Designing a minibinder against a DUF2188 domain-containing protein

This site asks a binder to cover greasy rings while accommodating the negative charges around them. The target, a DUF2188 domain-containing protein from Enterobacterales, offers a proline-rich loop, aromatic side chains and scattered carboxylates, and burying a carboxylate without a partner generally costs energy. The binder has 88 residues in four helices.

Target sequence: MFNENFLPPDPDNPGWVIAWGVVKSEKWDLAGVYGNQEDANAKAEEMGDDYQVHFGSHKLGTKDFIWND

Starting binder: SRERRLREAYEEQIEQLEAVASPEKTAQIRSLVEQLHALVEIANRRPLTPGERERNRALSDRAKEELAAALGDEGMREYYARVENPNQ

Structure prediction before any mutation:
Amino acid sequence: MFNENFLPPDPDNPGWVIAWGVVKSEKWDLAGVYGNQEDANAKAEEMGDDYQVHFGSHKLGTKDFIWND
Amino acid sequence: SRERRLREAYEEQIEQLEAVASPEKTAQIRSLVEQLHALVEIANRRPLTPGERERNRALSDRAKEELAAALGDEGMREYYARVENPNQ
């Protein structure tokens, strides 16, 4: 649903997973996290121009997502 | 090394999955998680061609489907409850 299951564990942060995240930075929203860029791009297109796709890390059970550009 | 830490993270995942699964599923769960780990390592070692990326994705999706089926709905709920609330 919101999260794809069994995304790769983040080796540096227990409880976080590596993913492509669909985010809106202004008035923060995380629309979904995906194991591949194509699914994230499709979601971002569905959500509209305010959402962007980033490769990063997501804390399971939260709306937290971080990335380095 | 990052490779060692990733291997350790997958071993922890195996332990967590085994804790919520039926004992007879243990070998299947380990095999499926090892498949997922191997697919991640392949993608991490070098850039993949578009065809290789699509095959890697397809194999990953199949392994995830089989893993979810091995746990069943209750096992999946219990697993995620544990990983989302590790201090309980």

All structures, and all verdicts on whether binding rises, falls or holds, are computed rather than measured. Each mutant is made from and compared with the template, the best design so far. Mutations are always in the binder.

1. Problem: With serine 60 to arginine, is predicted binding tightened or loosened? Solution: Tightened, by the look of it. Ser60, in helix 3, has no stable partner, whereas arginine reaches a salt bridge with target Asp39. The binder also repositions: its Arg2 and Arg5 leave target Asp12, Arg2 for Phe55 and Arg5 for Asp10 and Ile18, while its Leu6 leaves Pro11. The gain may reflect both the new charge pair and the new seating. This mutant becomes the template.

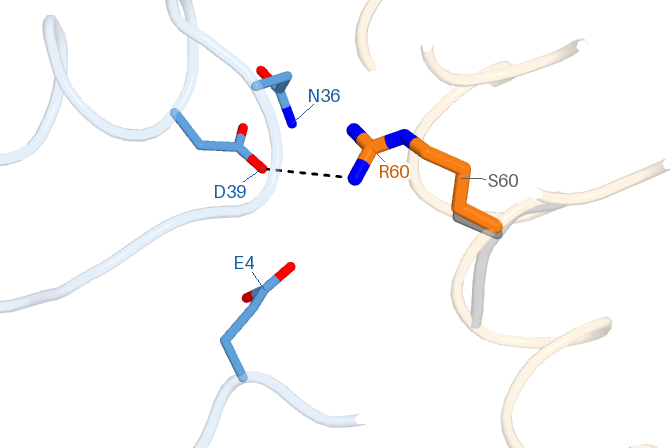
Serine 60 to arginine near target Glu4, Asn36 and Asp39, with the old side chain gray, the new one orange and target residues blue. Only one of the repeated predictions is pictured each time, with dashes for its possible hydrogen bonds; the text counts only contacts that most of the models share.

2. Problem: Is glutamine 13 to valine predicted to be beneficial, detrimental or neutral? Solution: Strongly detrimental. From helix 1, Gln13 hydrogen-bonds to the backbone of target Phe6 and lies against Pro8 and Pro9. Valine keeps none of these contacts, probably because it is too short to reach the loop.

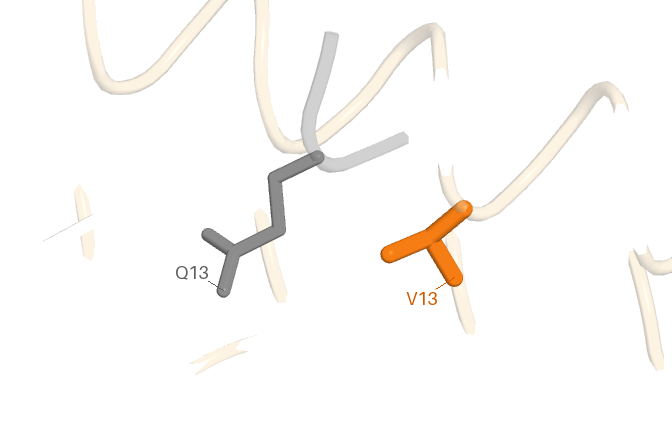
Glutamine 13 to valine, with no target residue near enough to draw.

3. Problem: If we mutate tyrosine 79 to tryptophan, do we lose predicted affinity? Solution: Yes, it falls sharply. Tyr79, in helix 4, is among the side chains surrounding target Phe6. The mutant cannot be placed reliably on the target, so its contacts are unknown; the larger ring may crowd this pocket.

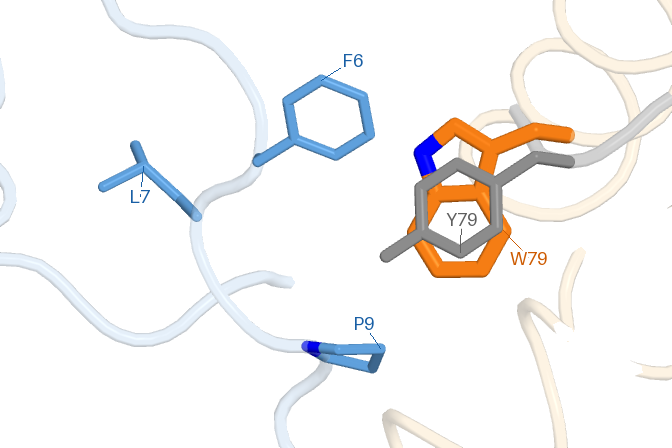
Tyrosine 79 to tryptophan, shown with target Phe6, Leu7 and Pro9.

4. Problem: Should alanine 9 to glutamine make the binder stickier? Solution: No, it is predicted to be much less sticky. Ala9, in helix 1, nestles against target Pro8 and Ile18. Glutamine keeps both and adds Pro11, although binder Tyr80 loses a hydrogen bond to target Asn5. The contacts alone do not explain so large a drop, but a polar amide may sit poorly in this snug, nonpolar spot.

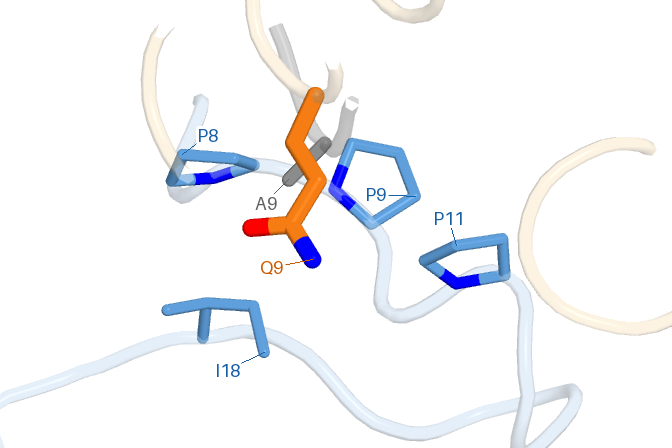
Alanine 9 to glutamine among target Pro8, Pro9, Pro11 and Ile18.

5. Problem: Is the mutant combining leucine 17 to alanine with leucine 67 to proline predicted to bind better, worse or the same? Solution: Far worse. Leu17 in helix 1 only grazes target Phe6, while Leu67 in helix 3 rests against it. No dependable binding arrangement emerges for the mutant. Proline may disrupt the helix and alanine may leave a cavity, but their effects cannot be separated.

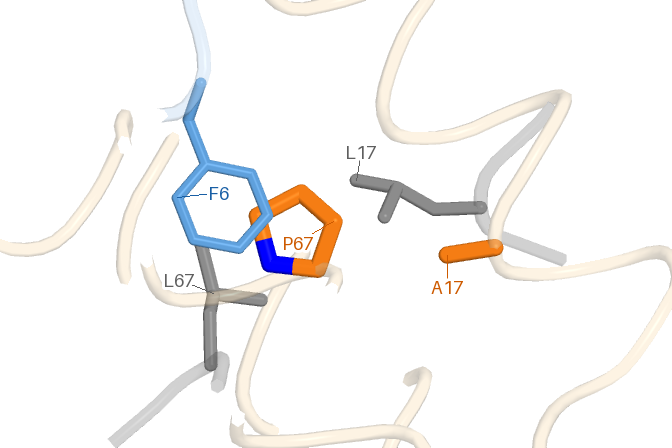
Leucine 17 to alanine and leucine 67 to proline beside target Phe6.

6. Problem: With glutamate 84 to aspartate, is modelled binding tightened or loosened? Solution: Loosened, it appears. Glu84, in helix 4, lies along target Leu60. Aspartate instead touches Gly61 and hydrogen-bonds to its backbone. Since the charge is unchanged, the longer side chain's contact with leucine seems worth more than the new bond.

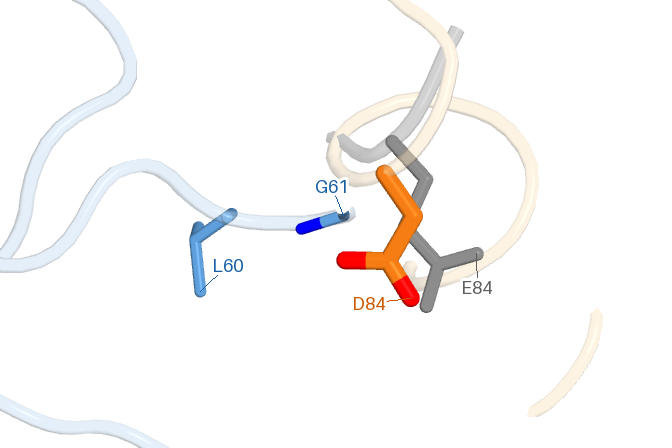
Glutamate 84 to aspartate near target Leu60 and Gly61.

7. Problem: Which label fits the prediction for alanine 9 to glutamate plus leucine 67 to methionine: beneficial, detrimental or neutral? Solution: Highly detrimental. In the template, Ala9 meets target Pro8 and Ile18, and Leu67 meets Phe6; the mutant's placement is too uncertain to read. A carboxylate in a nonpolar niche near target Asp10 and Asp12 is a plausible cause, though methionine may contribute.

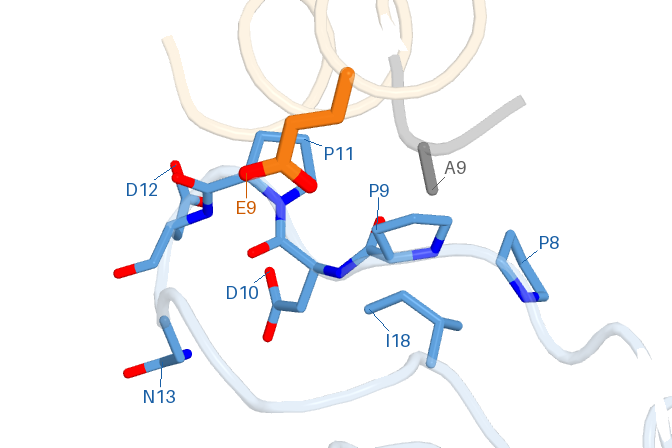
Alanine 9 to glutamate, with target residues including Pro8, Asp10, Asp12 and Ile18.

8. Problem: If we mutate arginine 60 to methionine, is affinity expected to fall? Solution: Yes, it falls. Methionine is long but uncharged, and it loses the salt bridge to target Asp39 without finding another partner. Helix 1 slips back toward its starting contacts, with binder Arg5 returning to target Asp12. Length alone apparently cannot do arginine's job.

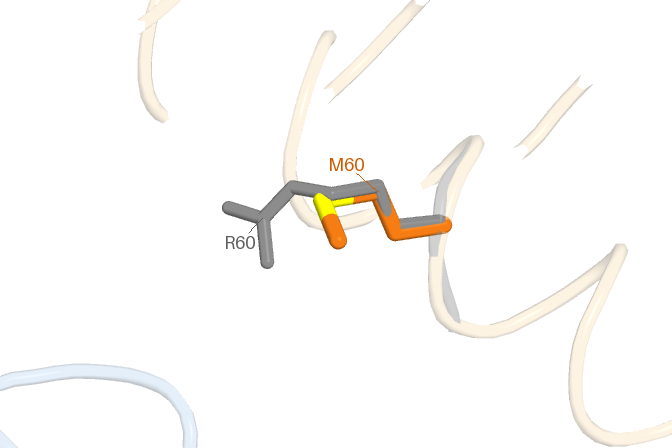
Arginine 60 to methionine, with no target residue within drawing range.

9. Problem: Does arginine 60 to tyrosine make the binder stickier in the model? Solution: No, far less sticky. Tyrosine hydrogen-bonds to target Glu4 and touches Gly35, but the Asp39 salt bridge goes and helix 1 again slides back. Serine, methionine and tyrosine all trail arginine, suggesting that positive charge matters here.

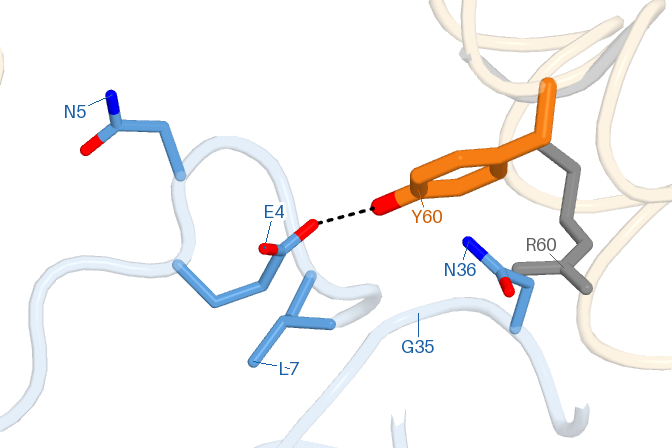
Arginine 60 to tyrosine near target Glu4, Gly35 and Asn36.

10. Problem: Is the arginine 2 to leucine mutant expected to bind better than, worse than or the same as the template? Solution: About the same. At the start of helix 1, Arg2 leans on target Phe55 without forming a salt bridge. Leucine keeps that contact and adds Trp20, so the charge seems dispensable and the extra contact of little value. The template keeps arginine.

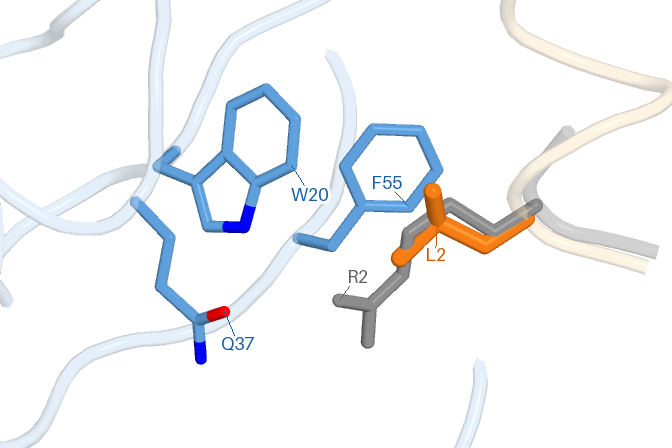
Arginine 2 to leucine beside target Trp20, Gln37 and Phe55.

11. Problem: With arginine 57 to asparagine, does computed binding tighten or loosen? Solution: It seems to loosen. Arg57, a helical turn from Arg60, also pairs with target Asp39. Asparagine touches target Asn36 and hydrogen-bonds to Glu38 instead, and helix 1 drifts toward its original seating. A short, neutral amide appears a poor replacement for a charge facing this acidic patch.

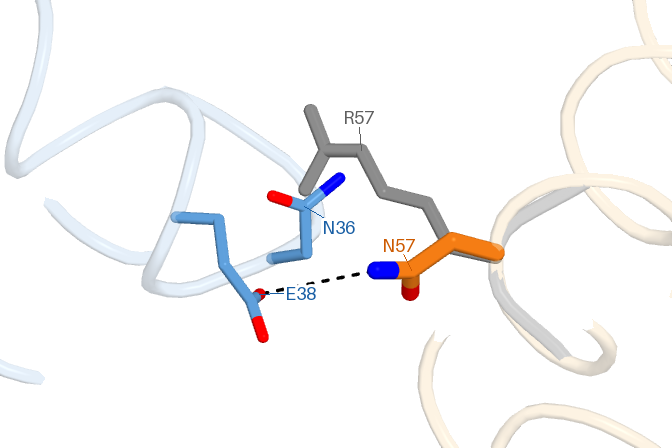
Arginine 57 to asparagine near target Asn36 and Glu38.

12. Problem: Is asparagine 44 to alanine with glutamate 84 to serine predicted to be beneficial, detrimental or neutral? Solution: Markedly detrimental. Asn44, in helix 2, touches target Trp20 and Asn36 and hydrogen-bonds to the Gln37 backbone; alanine does none of this. Ser84 merely brushes target Leu60 and Gly61, and the binder shifts. Both side chains lose reach, so either could be responsible.

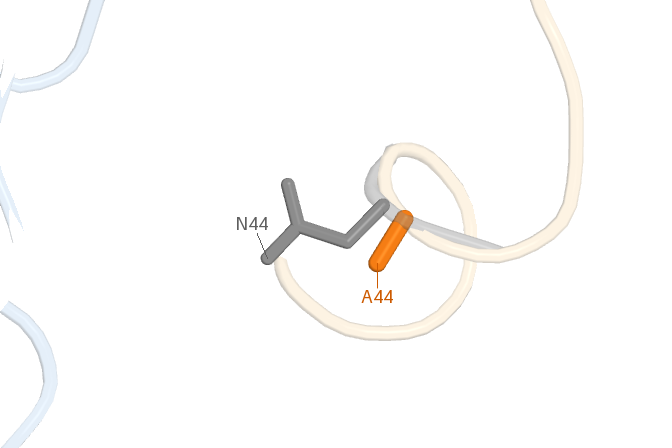
Asparagine 44 to alanine, with no target residue close enough to show.

13. Problem: If we mutate alanine 9 to tryptophan, do we lose modelled affinity? Solution: Yes, a great deal. Where a methyl group fits against target Pro8 and Ile18, the bulky indole yields no trustworthy complex. Together with the glutamine mutant, this suggests a shortage of room, since even a hydrophobic replacement fares badly.

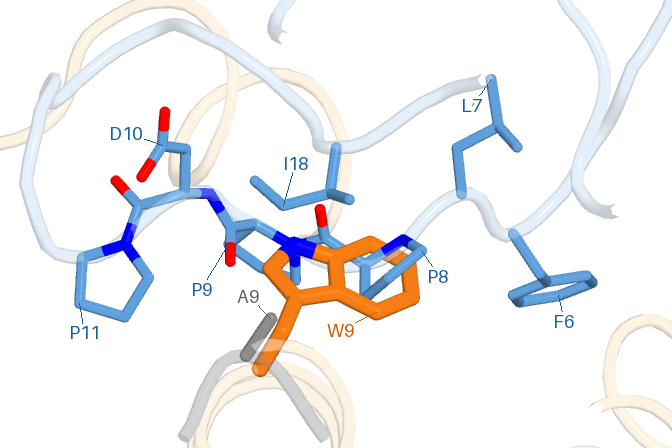
Alanine 9 to tryptophan, shown with target Pro8, Pro9, Pro11 and Ile18.

14. Problem: Do arginine 2 to glycine and leucine 6 to glutamine together make the binder stickier? Solution: No, it is predicted to be about equally sticky. Gly2 gives up target Phe55, and Gln6 only skims Pro8, Ile18 and Phe55, whereas leucine rests on Trp20 and Phe55. Binder Arg5 gains a salt bridge to target Asp12, which may compensate. This end of helix 1 looks tolerant, and the template is unchanged.

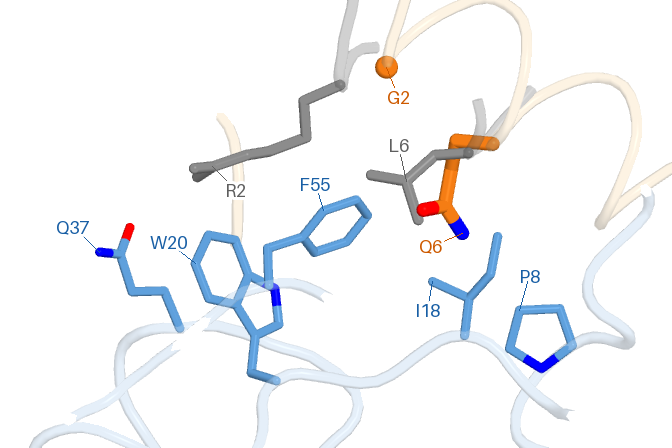
Arginine 2 to glycine and leucine 6 to glutamine near target Ile18, Trp20 and Phe55.

15. Problem: Is predicted binding for lysine 64 to leucine better, worse or the same? Solution: Much worse. Lys64, in helix 3, lies along target Asn5 and Phe6, forms a salt bridge with Glu4 and hydrogen-bonds to the Asn5 backbone. Leucine preserves the packing but neither polar link, which points to lysine's charged tip as the valuable part.

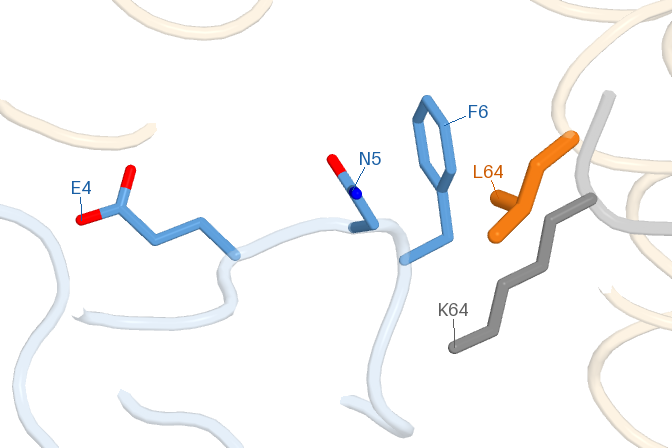
Lysine 64 to leucine beside target Glu4, Asn5 and Phe6.

16. Problem: With glutamate 12 to leucine and glutamine 13 to methionine, is predicted binding tightened or loosened? Solution: Tightened, it seems. In helix 1, Leu12 keeps glutamate's contact with target Pro9, adds Pro11 and removes a negative charge near an acidic loop. Met13 trades glutamine's backbone hydrogen bond for packing against Phe6, retaining Pro8 and Pro9. Valine lost that bond too, so reach may be what position 13 needs. Neither mutation can be credited alone, and both enter the template.

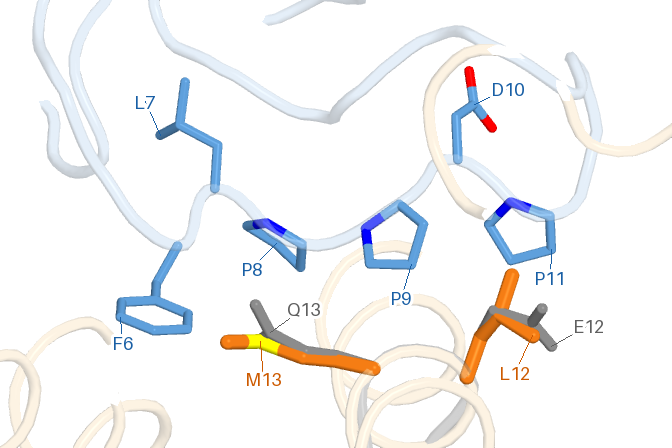
Glutamate 12 to leucine and glutamine 13 to methionine along target Phe6, Pro8, Pro9 and Pro11.

17. Problem: Is tyrosine 79 to lysine computed to be beneficial, detrimental or neutral? Solution: Severely detrimental. A flexible, charged chain replaces the ring beside target Phe6, and the model finds no convincing placement for the binder. Since tryptophan also fares badly, the pocket probably favors a ring of about tyrosine's size.

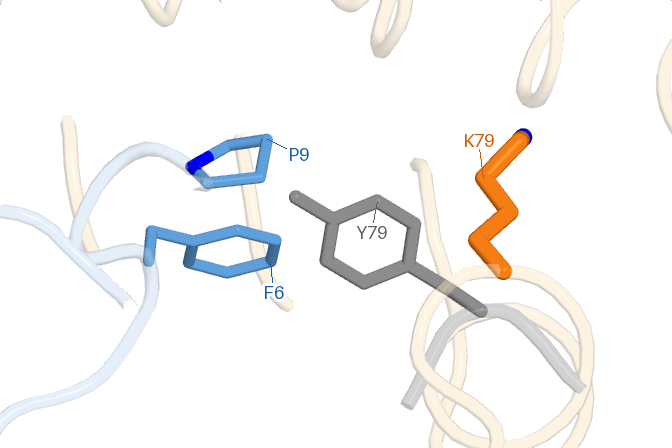
Tyrosine 79 to lysine, shown with target Phe6 and Pro9.

18. Problem: If we mutate leucine 67 to phenylalanine and tyrosine 80 to tryptophan, do we lose predicted affinity? Solution: Yes, it falls. Phe67 still meets target Phe6. Trp80, in helix 4, keeps Leu60 and touches Asn3 and Phe6, but loses tyrosine's hydrogen bond to the Phe6 backbone. Binder Lys64 also loses its Glu4 salt bridge and swaps its backbone hydrogen bond from Asn5 to Glu4. Either larger ring could be disturbing these polar links.

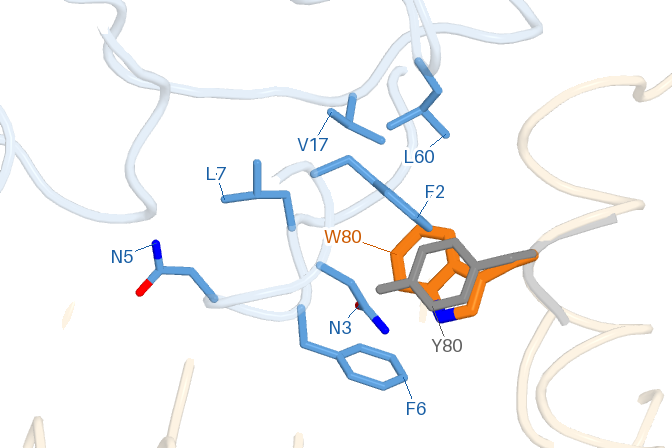
Tyrosine 80 to tryptophan among target residues including Asn3, Phe6 and Leu60.

19. Problem: Is arginine 5 to methionine expected to make the binder stickier? Solution: No, about equally sticky. In helix 1, methionine keeps arginine's contacts with target Ile18 and Phe55 and exchanges the Asp10 salt bridge for contact with Pro11. The trade appears even, and the template keeps arginine.

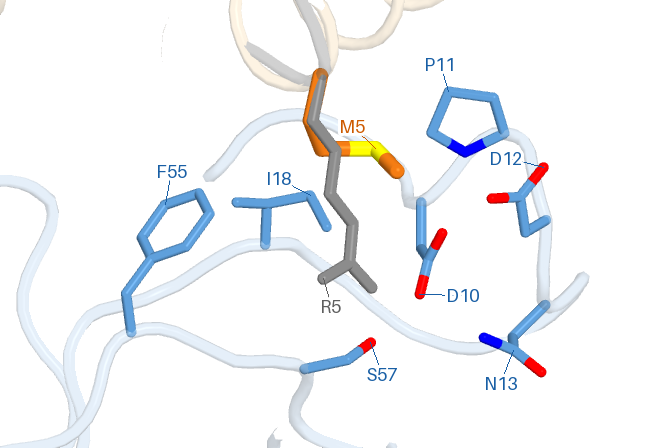
Arginine 5 to methionine near target Asp10, Pro11, Ile18 and Phe55.

The best design overall is mutant 16, carrying serine 60 to arginine, glutamate 12 to leucine and glutamine 13 to methionine. It is predicted to bind far better than the starting binder, with a confidently modelled interface.

Final binder: SRERRLREAYELMIEQLEAVASPEKTAQIRSLVEQLHALVEIANRRPLTPGERERNRALRDRAKEELAAALGDEGMREYYARVENPNQ

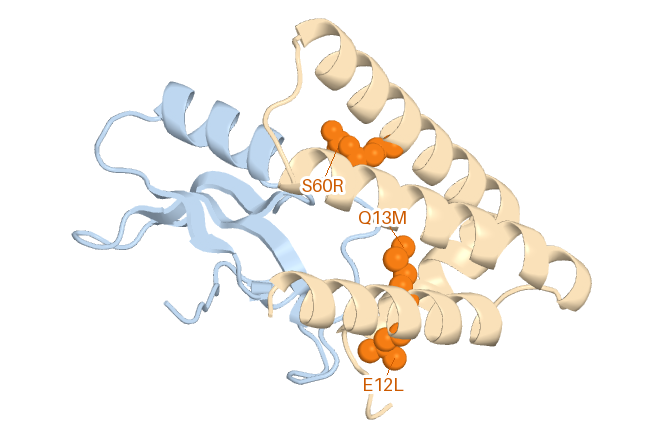
The final complex, with the target pale blue, the binder pale orange and side chains differing from the start as orange spheres.

The predictions favor a close-fitting pocket around target Phe6, lined by binder Met13, Leu67, Ala68, Leu71, Met76, Tyr79 and Tyr80, the last also hydrogen-bonding to its backbone. Along the target's prolines, they favor a small residue at binder position 9 and, as a pair, long nonpolar side chains at 12 and 13.

Around this core, they favor positive charges: binder Arg60 for target Asp39 and Lys64 for Glu4. Arg57 is also worth keeping, although its salt bridge is not evident in the final model. Glu84 appears to need its length to reach target Leu60, while binder positions 2, 5 and 6 look more forgiving.

The changes to avoid, by these predictions, are enlarging position 9, shortening 13, replacing Tyr79 with a bulkier or charged residue, and removing the charge at 57, 60 or 64, even when the replacement offers new contacts.